# Antibody Fv variants against a Pseudoalteromonas glutaredoxin domain-containing protein

A loop tryptophan was the most distinctive residue of the site on the target, a glutaredoxin domain-containing protein from Pseudoalteromonas. The site also held phenylalanines, leucines and several glutamates. All structures and outcomes reported here were computed, and none was measured.

Target sequence: MNIIKYLALFVVTLGLGWFGGTYGLQAVQNIFASQQIEKGDYALYGINEQTQVKLYTTQWCPFCKKATEYLVSRKIEFIKVDIEKNPEALKEFEALGGEVLPIILVSDGLIRGFNEAALESQLKSKNLL

Starting Fv sequences: VH: QVQLQESGPGLVKPSQTLSLTCSFSGFSLTDQNDTVGWIRQPSGKGLEWLAYIWPDDSITYNPSLKSRLTISKDTSKNQVSLKITSVTAADTAVYFCARSKLRFAAYWGQGTLVTVSS VL: DIQMTQSTSSLSASVGDRVTITCRASQRINNILAWYQQKPGKAVKLLIYYANRLQSGVPSRFSGSGSGTDYTLTISSLQQEDFATYFCQQAYTDVPTFGQGTKLEIK

Binder residues are marked HC (heavy chain) or LC (light chain), and unmarked residues belong to the target. Numbering is sequential along each chain.

(1) LC I32W+R53I replaced a CDR-L1 isoleucine that lay against E84 and a CDR-L2 arginine that formed a salt bridge with E94. The predicted effect on affinity was strongly detrimental. No reliable complex was obtained, so crowding by tryptophan and loss of the charge pair remained only possible causes.

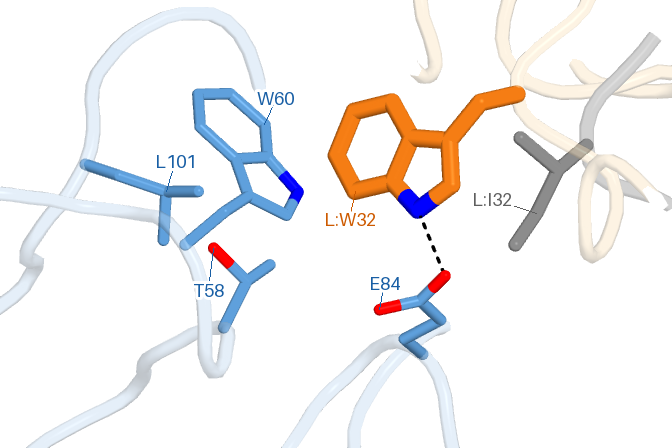
LC I32W is shown near target W60 and E84, with the old side chain gray, the new one orange and target residues blue. Throughout, dashed lines are the polar contacts of just the one model drawn; the text follows the consensus of the predictions, so the two can differ.

(2) HC K101F+L102R altered CDR-H3, where the lysine grazed E99 and the leucine rested on F93, E99 and L101. The modelled hold on the target became looser. The phenylalanine lay against E99, while the arginine met W60 and F93 and hydrogen-bonded to the G98 backbone. A charge may have been poorly suited to this largely hydrophobic patch.

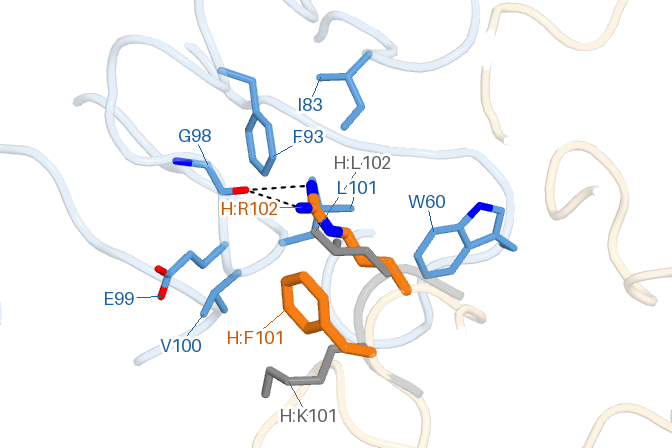
HC K101F+L102R is shown with target W60, F93, G98 and E99.

(3) HC D34N+K101F replaced a CDR-H1 aspartate without steady target contact and the lysine at the edge of E99. With this pair, recognition was predicted to improve over the start. HC F101 settled against E99, HC N34 stayed off the target, and contacts formed between HC D56 and P62 and between HC L102 and W60. Neither replacement could be credited alone, although the result cast suspicion on HC L102R in design 2. Both were carried forward.

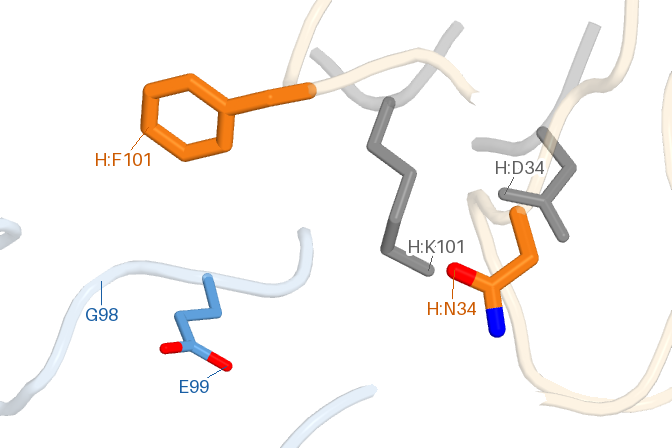
HC D34N+K101F is shown with target G98 and E99.

(4) LC Y49H+Y50E replaced a framework tyrosine hydrogen-bonded to E94 and a CDR-L2 tyrosine that hydrogen-bonded to E84 and lay against E84 and L90. In silico, affinity declined sharply relative to the best design so far. The Fv could not be placed with confidence. A glutamate beside E84 plausibly substituted repulsion for a hydrogen bond.

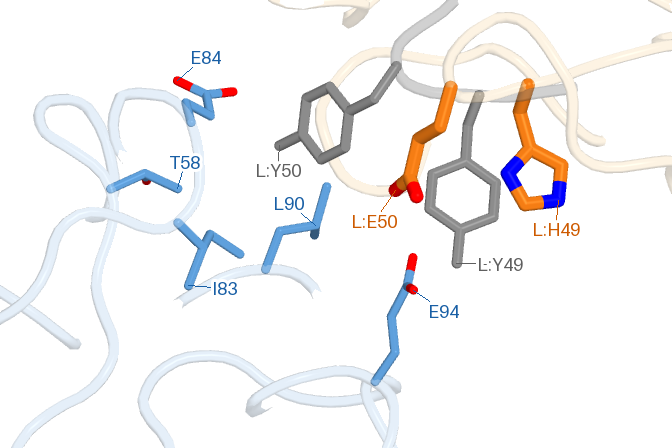
LC Y49H+Y50E is shown with target E84, L90 and E94.

(5) HC D56Y + LC Y50T changed the CDR-H2 aspartate on P62 and the tyrosine spanning E84 and L90. The expected effect on affinity was severely detrimental. No dependable binding geometry emerged. Threonine was probably too short to span both residues, though the larger HC side chain may also have interfered.

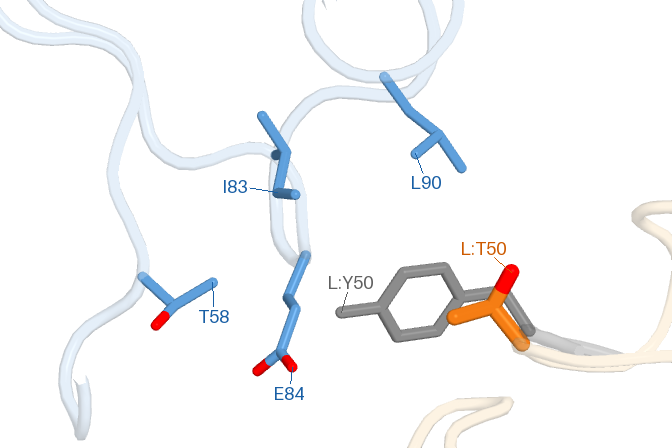
LC Y50T, laid onto the earlier design's pose, is shown with target E84 and L90.

(6) HC Q32N+T35I altered CDR-H1, where the glutamine contacted F63, G113 and F114 and hydrogen-bonded to the F114 backbone. The threonine had no lasting target contact. The computed hold on the target became tighter. HC N32 only brushed F63 and HC I35 made no steady contact, but HC F101 gained F93 and HC L102 gained I83. Better seating of CDR-H3 may have outweighed the lost hydrogen bond. Both replacements were retained.

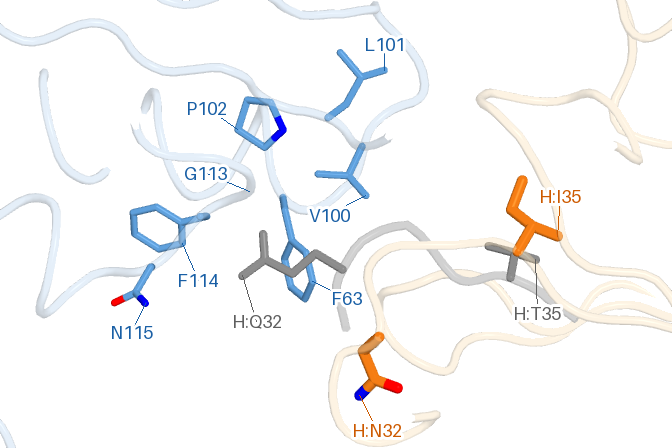
HC Q32N+T35I is shown with target F63, G113 and F114.

(7) LC Y50L+R53K replaced the tyrosine on E84 and L90 and the arginine that lay on L90 and paired with E94. Recognition was predicted to deteriorate greatly. The complex was too uncertain to interpret. Leucine's lack of a hydroxyl and lysine's shorter reach were both possible causes.

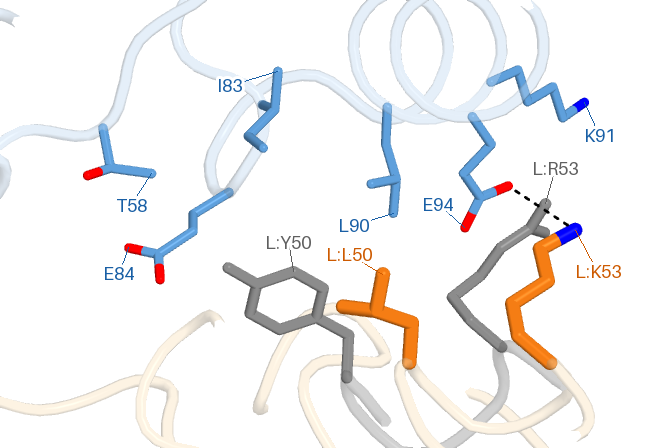
LC Y50L+R53K is shown with target E84, L90 and E94.

(8) HC D56I + LC I32P changed the aspartate against P62 and an isoleucine that now only skimmed E84. In silico, affinity fell far below that of the best design so far. With no trustworthy pose, contacts could not explain the result, although proline may have distorted CDR-L1.

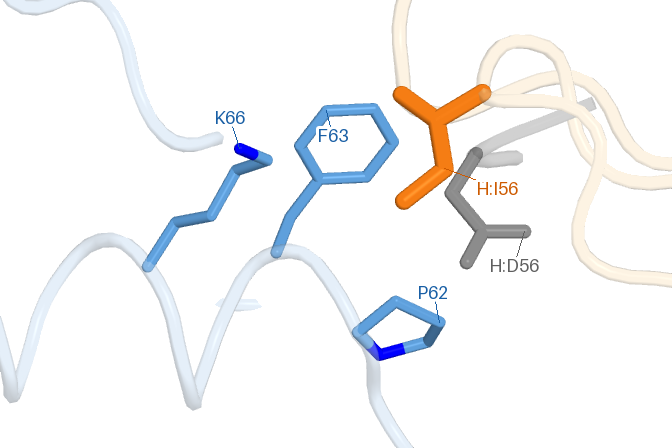
HC D56I is shown with target P62, F63 and K66.

(9) HC N33F + LC Y50P replaced a CDR-H1 asparagine resting on V100 and the tyrosine at E84 and L90. The predicted effect on affinity was highly detrimental. The binding orientation was unresolved. Proline offered neither an aromatic ring nor a hydroxyl and may have strained CDR-L2, while the phenylalanine's share was unknown.

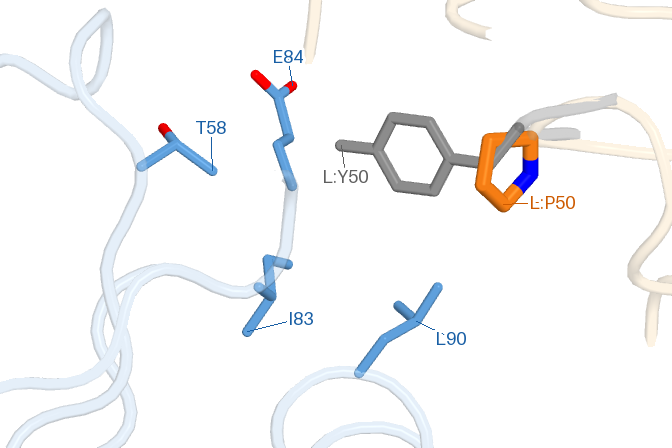
LC Y50P, superimposed on the earlier design's pose, is shown with target E84 and L90.

(10) HC N33W+F101N changed the asparagine on V100 and the phenylalanine against F93 and E99. The modelled hold on the target loosened. Tryptophan reached only V100 despite its size, and HC N101 kept E99 but lost F93. Reduced hydrophobic packing was a plausible cause, as was added bulk in CDR-H1.

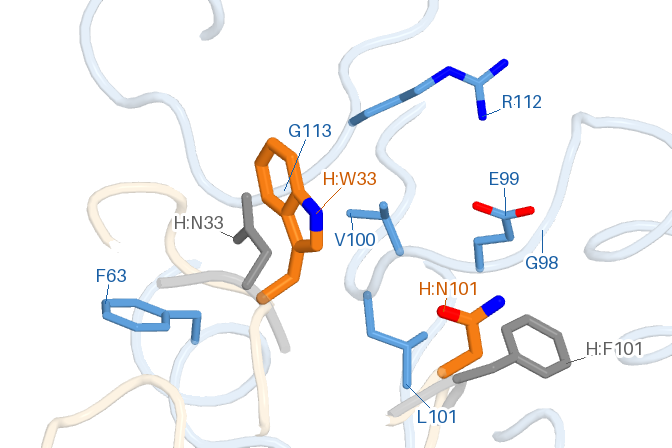
HC N33W+F101N is shown with target E99 and V100.

(11) HC P55F+D56W replaced the CDR-H2 proline on F63 and its neighbour on P62. With these replacements, recognition was expected to deteriorate markedly. The phenylalanine still met F63, while the tryptophan lay against K66 and HC W54 took up P62. These modest exchanges did not explain so large a decline, but two bulky rings and the loss of proline may have disturbed the loop.

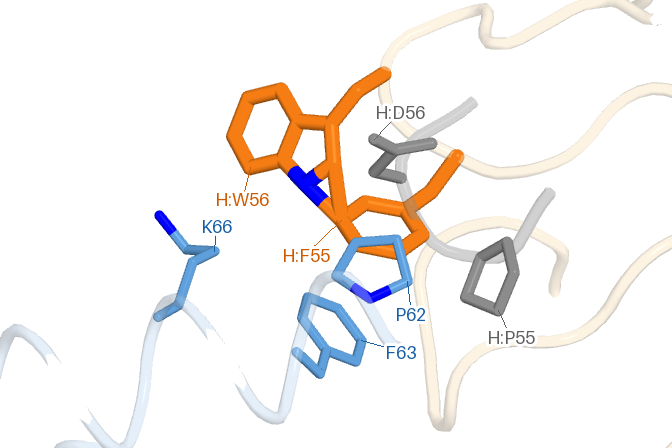
HC P55F+D56W is shown with target P62, F63 and K66.

(12) HC R103S + LC Y50H changed the CDR-H3 arginine lying against W60 and the tyrosine on E84 and L90. Computed affinity dropped steeply relative to the best design so far. No credible arrangement of the complex was found. Serine probably covered little of W60, and histidine may not have matched tyrosine's reach.

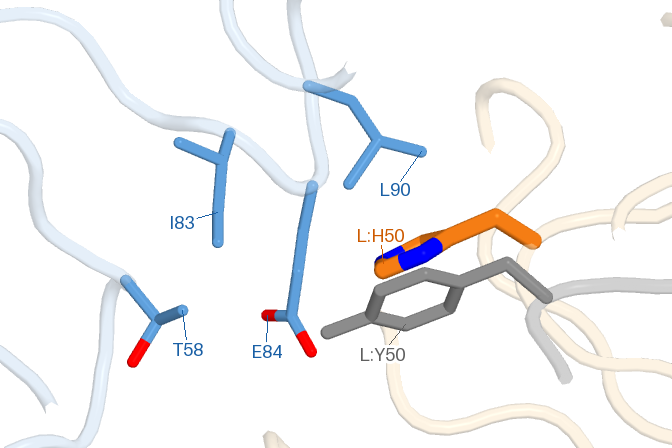
LC Y50H is shown with target E84 and L90.

(13) HC N32Q+A105P replaced the asparagine that brushed F63 and a CDR-H3 alanine without steady target contact. The predicted effect on affinity was beneficial. The restored glutamine again lay against F63, G113 and F114 and bonded to the F114 backbone, although HC F101 lost F93 and HC L102 lost I83. Glutamine's extra length may have helped, or the proline, which stayed off the target, may have stiffened CDR-H3. Both were carried forward.

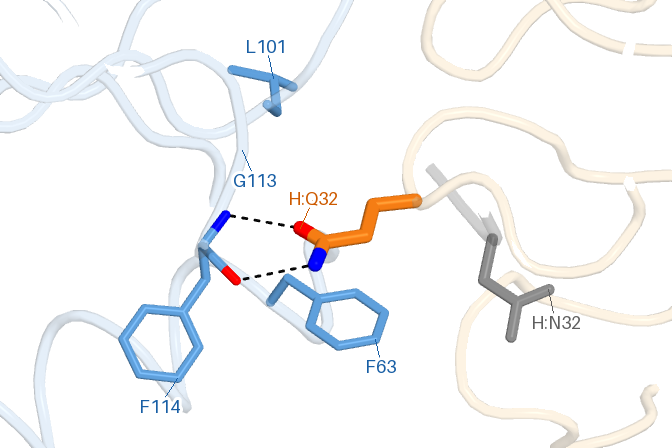
HC N32Q is shown with target F63, G113 and F114.

(14) HC F101H + LC N52D changed the phenylalanine on E99 and a CDR-L2 asparagine with no persistent contact. The modelled hold was neither appreciably tighter nor looser. Histidine only grazed G98 and E99, the aspartate found no partner, and LC I32 moved against E84. Close packing on E99 thus seemed dispensable. The replacements were not kept.

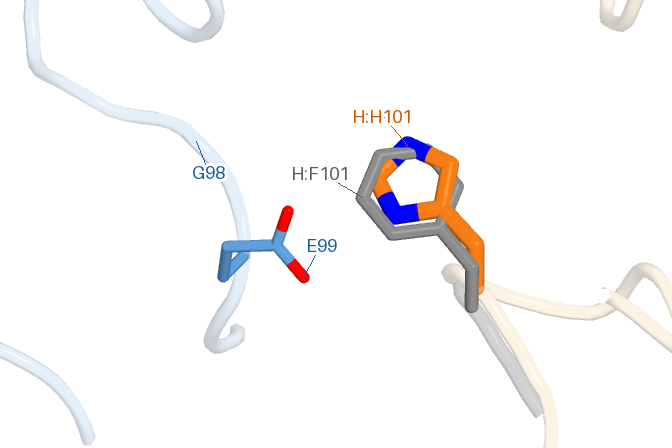
HC F101H is shown with target G98 and E99.

(15) HC R103L + LC R53K replaced two arginines. The first lay on W60 and by now formed a salt bridge with E84, and the second lay on L90 and paired with E94. Recognition was predicted to deteriorate severely. In a shifted pose, leucine kept W60 but lost E84, while lysine kept the E94 bridge but lost L90. HC L102 also left F93, and LC Y49 lost its bond to E94. One or both arginines probably helped orient the Fv.

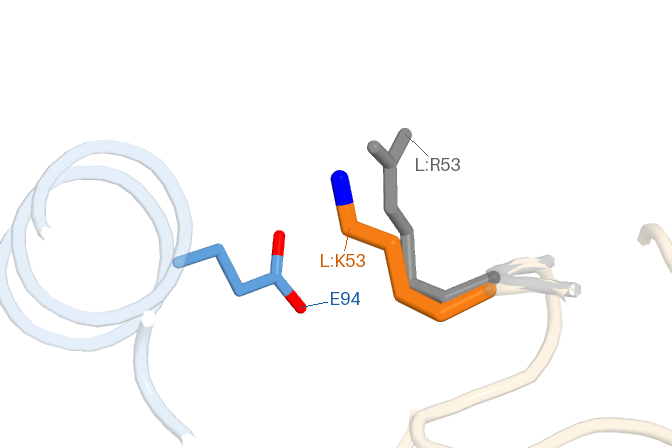
LC R53K is shown with target E94, with the old binder laid onto the new pose.

(16) HC R103K + LC Y50E changed the arginine on W60 and the tyrosine on L90, both partners of E84. In silico, affinity declined greatly relative to the best design so far. Lysine touched W60 without bridging to E84, glutamate lay on L90 with its charge close to E84, and HC L102 lost W60. Exchanging two favorable partners of E84 for a like charge was the likely cause.

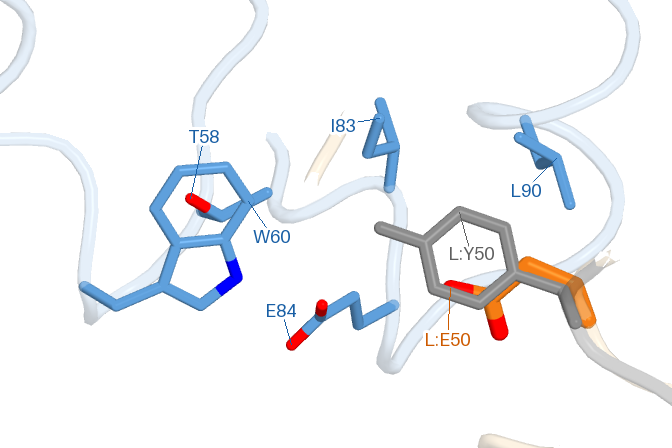
LC Y50E is shown with target W60, E84 and L90.

Design 13 was the best overall and was predicted to bind far better than the start, from which it differed by HC D34N+T35I+K101F+A105P.

Final Fv sequences: VH: QVQLQESGPGLVKPSQTLSLTCSFSGFSLTDQNNIVGWIRQPSGKGLEWLAYIWPDDSITYNPSLKSRLTISKDTSKNQVSLKITSVTAADTAVYFCARSFLRFPAYWGQGTLVTVSS VL: DIQMTQSTSSLSASVGDRVTITCRASQRINNILAWYQQKPGKAVKLLIYYANRLQSGVPSRFSGSGSGTDYTLTISSLQQEDFATYFCQQAYTDVPTFGQGTKLEIK

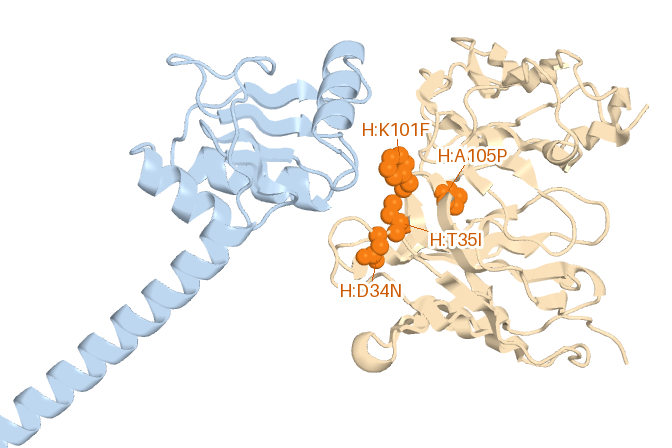
The final complex is shown with the target pale blue, the binder pale orange and side chains that differ from the start as orange spheres.

The predictions favored side chains that combined packing with polar bonds to the target's glutamates: tyrosine at LC 50 and arginine at HC 103 for E84, and arginine at LC 53 for E94, supported by a hydrogen bond from LC Y49. They also favored a hydrophobic leucine at HC 102 against W60, F93 and L101. In the best model, HC Q32 reached the F114 backbone, HC N33 lay on V100, and HC W54, HC P55 and HC D56 covered W60, F63 and P62. Phenylalanine or histidine appeared acceptable at HC 101. The retained replacements at HC 34, 35 and 105 made no steady target contact, so any benefit was presumably indirect.

Because replacements came in pairs, individual preferences remained inferences. Still, every design that replaced LC Y50, LC R53, HC R103, HC D56 or LC I32 was predicted to be far worse, even when lysine stood in for arginine. The predictions also disfavored designs with negative charge beside E84, a charged residue at HC 102, or added bulk at HC 55 and 56.